The target was an ATP-binding cassette domain-containing protein from Flavobacterium, possibly a single domain of it. Its site combined a hydrophobic surface, including phenylalanine, proline and leucine side chains, with several polar loop residues.

Target sequence: MLSDVYLSCNTGDIVGLFGRNGSGKSTFLKIVFGSLSVDNKHITIDKKKLDKPFSSKNAIGFLPQNQFIPNYLKVKTSVNLFIENHQKINLFIDDIVINKIRGKKINELSFGELRYLEIKILLYSENKFILPEEPFQGLSPIYVEKIKDLILDSKRDKGIIITDHNYSQVLEIVNKLYMIKEGTLFF

Starting minibinder, 67 residues: SVLIEVEEIYDIAEVWLKSLGLDEELEEIKKKPFEEAVDLIQKYPIFFFKKFLERIKKEYKEYKKKQ

A model of the two together, with the target as the first chain:
């Protein structure tokens, strides 16, 4: 599907990937993470070419759209399992949304609460460059704003690549855009 | 203190690997003994929770000792 791939993302960037029906966003993900080969790939992270994203420890962290935290876990347990640094845990839980749900099991969360938790875990990961897939999908306006705030706060020390259908919300926070059209990536 | 069933770790891995078109690799991984399967899953650095996977492998070893 994609024949040419050119993208750059630096620390401090929020990059939007936009596309319409059959534009190949899923194919782009496969190319970025190296599960699909292409002839003309030029992806740079902090101005360094990204040749083998699967072999680099801190290249790009990916968060799929679907839930990954098992339903039977408690929120507190999940935070302790996914966030290794105690100082980061203290910063993580200093949050009105997290504090409200901290005593609950995952299966007791609203969809918005769950998505907020999962995205915050991604943003607290050791990966310096991250790609949350469809971070706004299915969320109320209130949670869209909360997640936008999380993303904006994290860009100080991260580069962020967003694929989302909610174009107006993505446009409010990005500083770079790429369009996917008929198997080609445009800046 | 946290115990995750073997099938749950495969469900977690599936969320990432299937989204990236690694369905066949996942099915081959699932054919391996569990400890080997976890080692193979950890080779994919897109999993930002490698320590979580290591803990699950350890808990599985302790579970097997009780058998």
């Amino acid at each position: 599907m994609l024949s040419d791939v050119y993208l750059s993302c630096n620390t401090g960037d929020i990059v939007g990937l936009f596309g319409r029906n059959g534009s190949g966003k899923s194919t782009f993900l496969k190319i970025v993470f190296g599960s699909l080969s292409v002839d003309n790939k030029h992806i740079t992270i902090d101005k360094k070419k990204l040749d083998k994203p699967f072999s680099s420890k801190n290249a790009i962290g990916f968060l799929p759209q679907n839930q990954f935290i098992p339903n039977y876990l408690k929120v507190k347990t999940s935070v302790n399992l996914f966030i290794e640094n105690h100082q980061k845990i203290n910063l993580f839980i200093d949050d009105i949304v997290i504090n409200k749900i901290r005593g609950k099991k995952i299966n007791e969360l609203s969809f918005g609460e769950l998505r907020y938790l999962e995205i915050k875990i991604l943003l607290y990961s050791e990966n310096k460059f991250i790609l949350p897939e469809e971070p706004f999908q299915g969320l109320s306006p209130i949670y869209v704003e909360k997640i936008k705030d999380l993303i904006l706060d994290s860009k100080r020390d991260k580069g962020i690549i967003i694929t989302d259908h909610n174009y107006s919300q993505v446009l409010e926070i990005v500083n770079k855009l790429y369009m996917i059209k008929e198997g080609t990536l445009f800046f | 203190s946290v115990l995750i069933e073997v099938e749950e770790i495969y469900d977690i891995a599936e969320v990432w690997l299937k989204s990236l078109g690694l369905d066949e690799e996942l099915e081959e991984i699932k054919k391996k003994p569990f400890e080997e399967a976890v080692d193979l899953i950890q080779k994919y650095p897109i999993f930002f929770f490698k320590k979580f996977l290591e803990r699950i492998k350890k808990e599985y070893k302790e579970y097997k000792k009780k058998q």

All structures and binding effects described here came from computation rather than experiment. Edits always refer to the binder.

The first candidate, V15Y/F52I, changed a valine in helix 1 that lay against target P64 and N66, and a phenylalanine in helix 4 that rested on target L81. The pair reduced predicted affinity. No reliable pose emerged, so neither edit could be singled out.

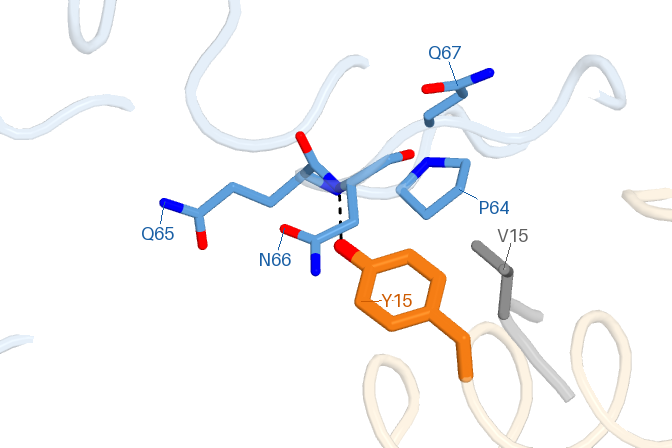
V15Y near target P64, Q65, N66 and Q67, with the old side chain gray, the new one orange and target residues blue. The close-ups each come from a single predicted structure, whose polar contacts are dashed; a bond that most other predictions lack is treated as absent in the text.

E5Q removed the charge from a helix 1 glutamate that only grazed target Y72. Against the starting design, the computed outcome was flat. The glutamine found no lasting partner, suggesting a peripheral position, and the edit was dropped.

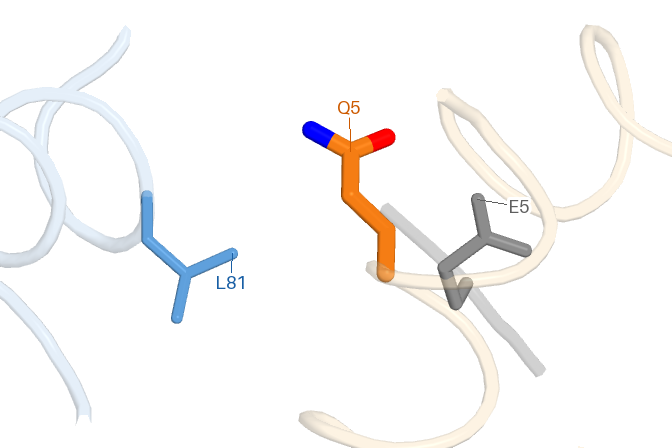
E5Q with target L81, the old binder superimposed on the new pose.

E8A shortened another helix 1 glutamate, which lay against target Y72. The prediction, in brief, was far better, and this candidate became the current lead. A8 made a backbone hydrogen bond with target Y72 and contacted target L73. A methyl group probably let the helix settle closer to this loop without the cost of burying a charge.

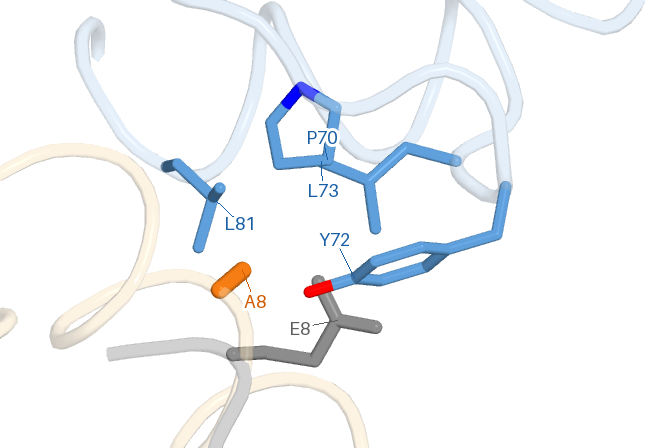
E8A with target P70, Y72, L73 and L81, the old binder superimposed on the new pose.

F52D put a short acid in place of the ring on target L81. The substitution was neutral for predicted affinity and was not kept. D52 merely brushed target E84, while contacts were redistributed along the binder's loop: I46 gained target F33 and F48 gained target L122 and S125, as F47 and F49 lost partners. This rearrangement may have offset the missing ring.

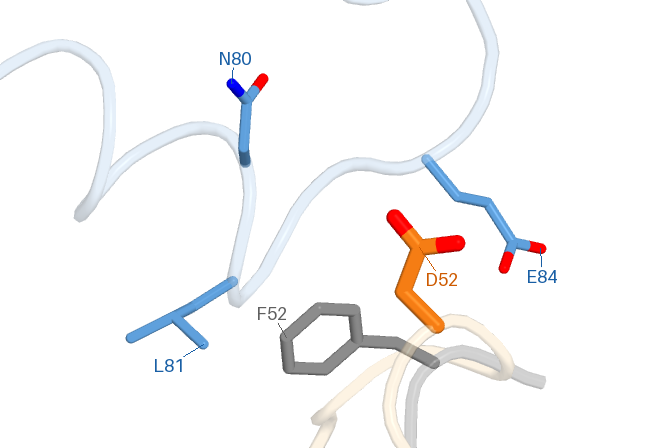
F52D beside target N80, L81 and E84.

F52N replaced the same ring with a small amide. Relative to the current lead, the computed effect on binding was negative. N52 touched target N80 and L81 and hydrogen-bonded to the backbone of the former, but the pose shifted and helix 1 lost contacts with target Y72 and L73. Those losses plausibly outweighed the new bond.

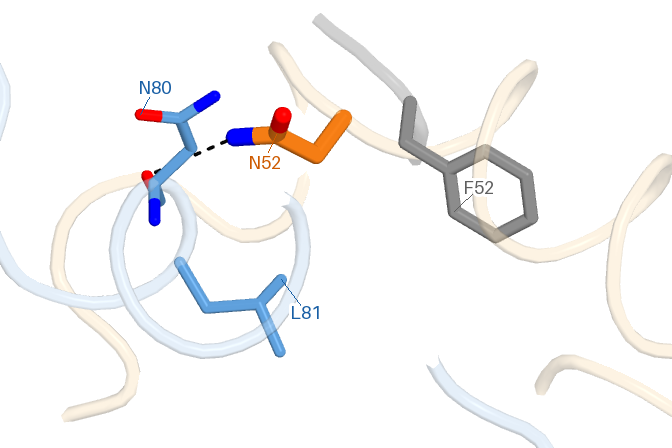
F52N with target N80 and L81, the old binder superimposed on the new pose.

D11L/Q42W changed an aspartate hydrogen-bonded to target Y72 and a helix 3 glutamine with no stable target contact. In a word, the prediction was worse. L11 lay against target P70 and Y72, and W42 reached target K57. The added nonpolar contact may not have repaid the lost side-chain hydrogen bond, although either edit could have been responsible.

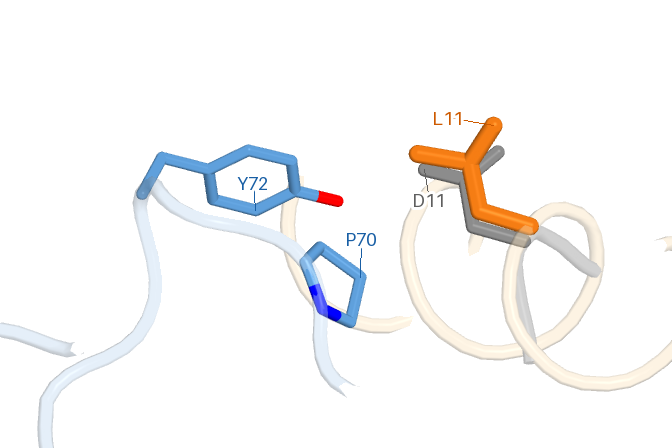
D11L beside target P70 and Y72.

E7M replaced a helix 1 glutamate that leaned on target Y72. The substitution left predicted affinity about the same and was set aside. Methionine met the same tyrosine, which suggested that this contact did not depend on charge.

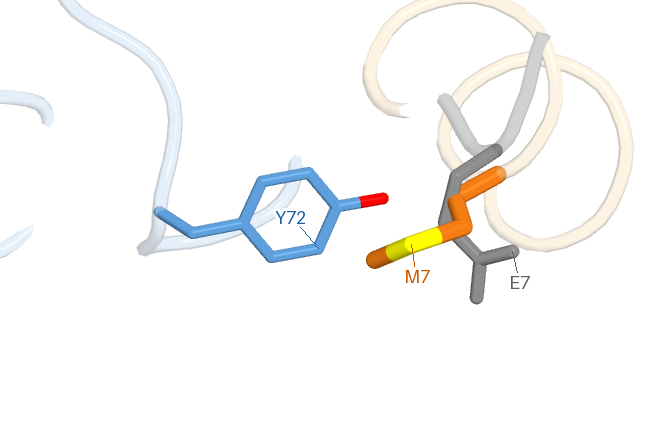
E7M beside target Y72.

I12Y enlarged a helix 1 residue nestled among target F68, P70 and F82. The computed outcome was strongly negative, and no dependable pose was obtained. A hydrophobic recess that suited isoleucine probably could not accommodate a rigid ring with a polar tip.

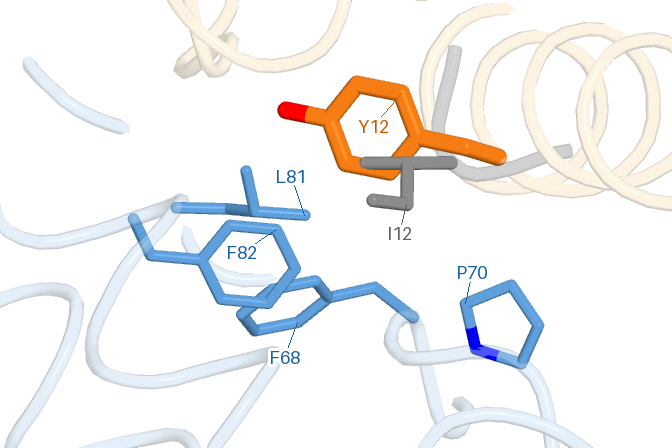
I12Y among target F68, P70, L81 and F82.

F52R exchanged the phenylalanine on target L81 for a long, positively charged side chain. The predicted verdict was better, and the edit joined E8A in the current lead. R52 lay along both target N80 and L81, its flexible stem perhaps covering the leucine while its tip stayed solvated. Attraction to nearby target E84 was possible, but charge alone would not explain why aspartate had been tolerated.

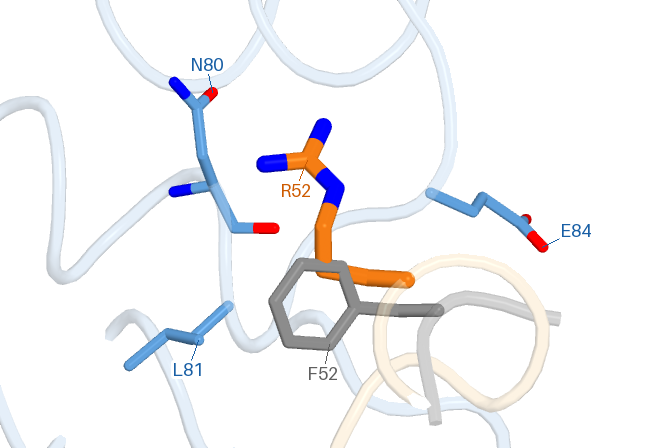
F52R beside target N80, L81 and E84.

R52Y put an aromatic ring where the arginine spanned target N80 and L81. The substitution lowered predicted affinity. Tyrosine retained only target L81, much as phenylalanine had, and a rigid ring seemed less suited to this partly polar surface.

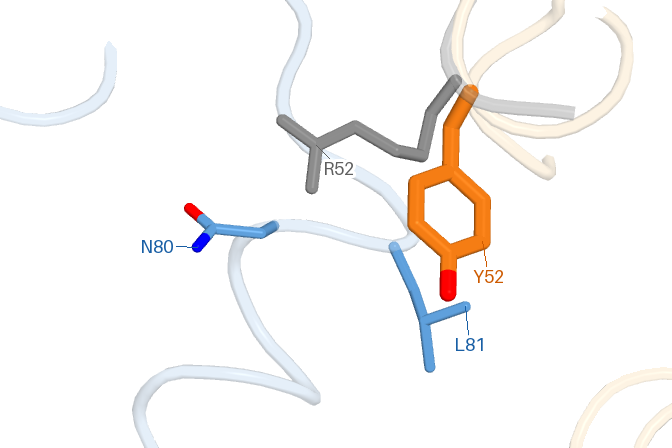
R52Y beside target N80 and L81.

F47Y added a hydroxyl to a loop phenylalanine that contacted target G61, L122, S125 and N127. Computed binding was level with the current lead, which stayed in place. Y47 kept only target N127, and the contacts did not explain why this cost so little.

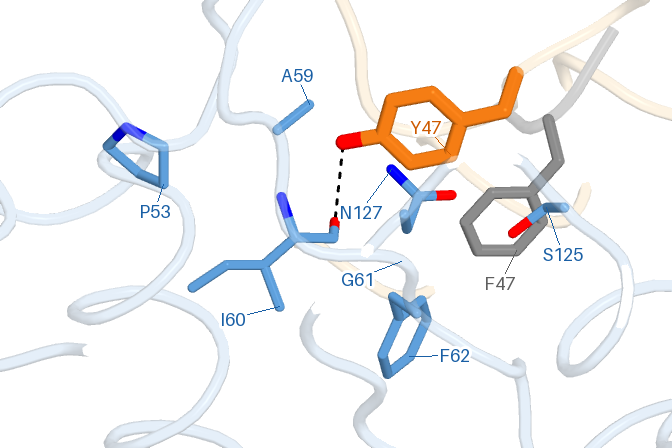
F47Y near target I60, G61, F62, S125 and N127.

A8K/W16F changed the alanine against target Y72 and L73, together with a helix 1 tryptophan that covered target F62, P64 and F68 and hydrogen-bonded to the F62 backbone. Put briefly, the prediction was far worse. Both new residues kept their neighbors but lost the hydrogen bonds, and binder I4 and E7 lost touch with target Y72. The long lysine may have pushed the helix away, though this pair alone could not establish that.

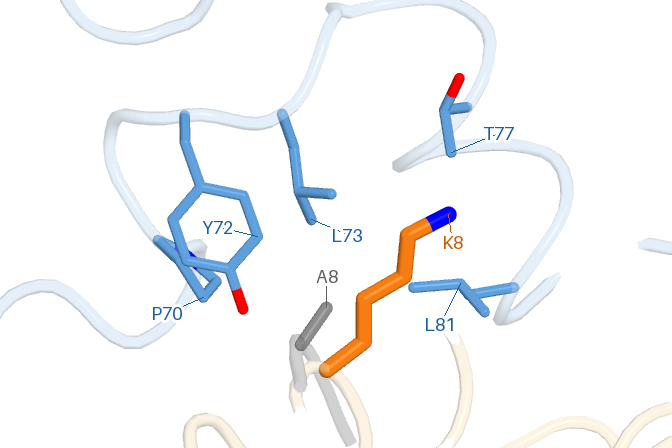
A8K among target P70, Y72, L73, T77 and L81.

W16F/K43Q made the same change to the tryptophan on target F62, P64 and F68, and replaced a helix 3 lysine that skimmed target F54. The pair enhanced predicted affinity, and both edits entered the current lead. F16 preserved the nonpolar contacts without the hydrogen bond, binder P45 gained target F62, and Q43 lightly touched target F54 and S55. Credit could not be divided between the edits, but the result pointed to A8K as the likelier cause of the preceding loss.

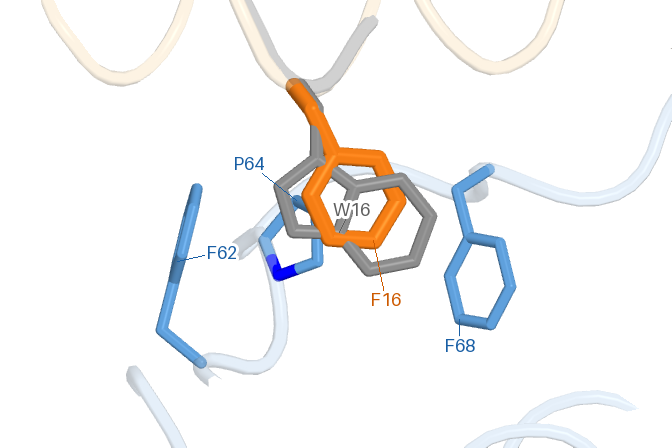
W16F against target F62, P64 and F68.

R52Y was then tried in this new background, again replacing the arginine on target N80 and L81. The computed effect on binding was negative. This time tyrosine touched both residues, so reaching target N80 was apparently not sufficient. Binder E7 lost its backbone hydrogen bond with target Y72 and binder P45 lost target F62, suggesting that position 52 influenced how the rest of the binder sat.

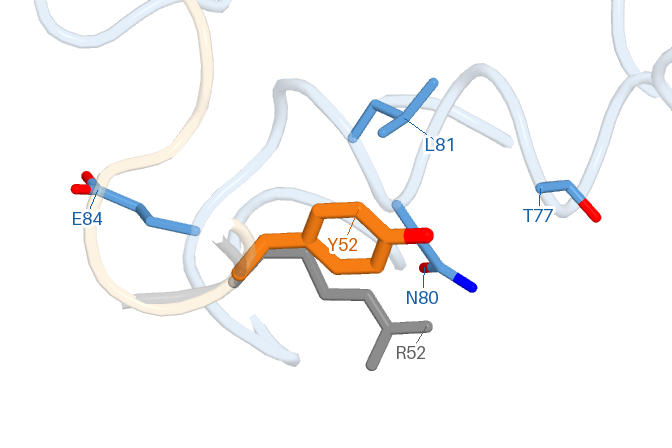
R52Y with target T77, N80, L81 and E84.

Q43M/F48Y altered the glutamine at the fringe of target F54 and S55 and a loop phenylalanine resting on target F82. The prediction came down to one word, worse. M43 only grazed target F54, and Y48 stayed on target F82. A hydroxyl may have been unwelcome on that nonpolar surface, but such similar contacts implicated neither edit clearly.

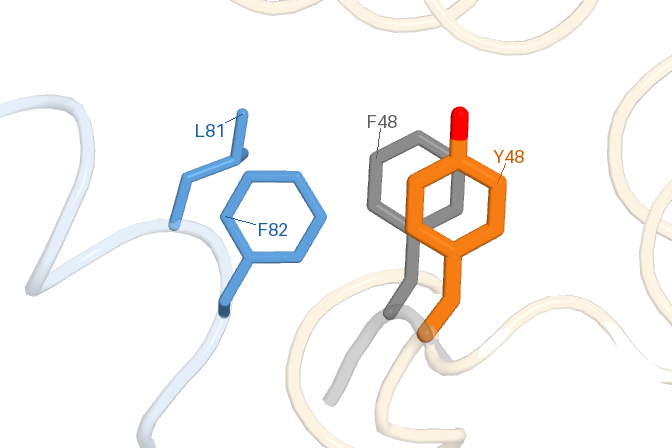
F48Y beside target L81 and F82.

F16K/I56L changed the ring on target F62, P64 and F68 and a helix 4 isoleucine in marginal contact with target L81. The substitutions sharply reduced predicted affinity. K16 hydrogen-bonded to the backbone of target F62 but kept its packing only with target P64 and F68, while L56 had no persistent partner. Binder P45 and F47 also lost contacts. Placing a charge on a hydrophobic patch was the likeliest cause, although it was not tested alone.

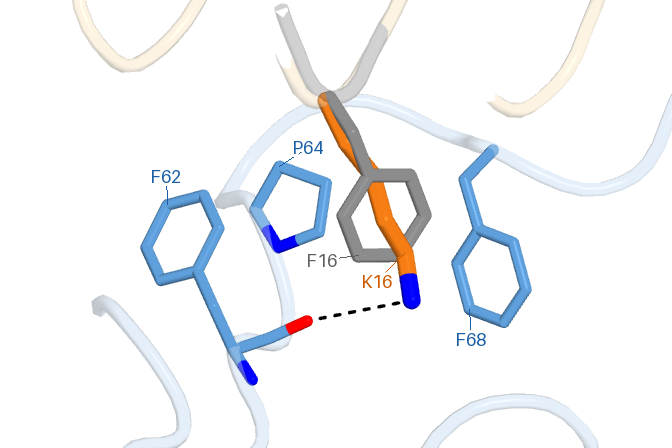
F16K against target F62, P64 and F68.

The best design of the series carried E8A/W16F/K43Q/F52R. It ranked far above the start in predicted binding, and its interface was modelled with confidence.

Final sequence: SVLIEVEAIYDIAEVFLKSLGLDEELEEIKKKPFEEAVDLIQQYPIFFFKKRLERIKKEYKEYKKKQ

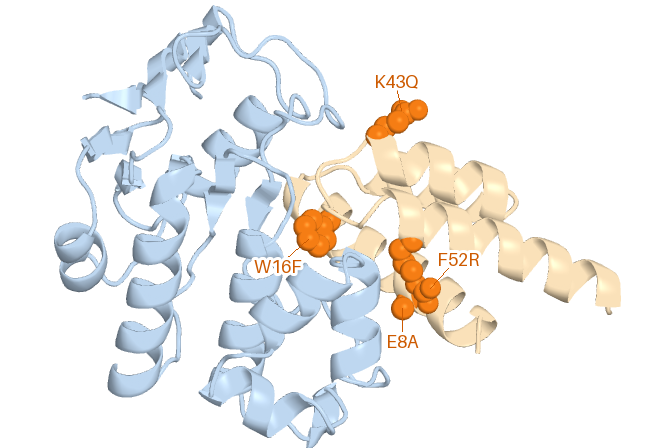
The final complex, with the target pale blue, the binder pale orange and side chains that differ from the start as orange spheres.

The predictions favored a binder whose first helix lay close against target Y72 and L73, with a small side chain, alanine, at position 8 giving the clearest gain. Around it, the preferred design had D11 hydrogen-bonded to target Y72, an aliphatic I12 among target F68, P70 and F82, and a nonpolar ring at position 16 on target F62, P64 and F68. Binder V15, L20, P45 and the loop phenylalanines F47 to F49 extended the hydrophobic contact. At position 52, beside target N80 and L81, arginine fared best of the residues tried, while the edits at positions 5, 7 and 47 made little difference.

The predictions disfavored tyrosine at position 12 and asparagine or tyrosine at 52. On the less direct evidence of paired edits, they also argued against lysine at 8 or 16. Overall, they appeared to reward a close, chemically matched fit above a hydrogen bond gained at its expense.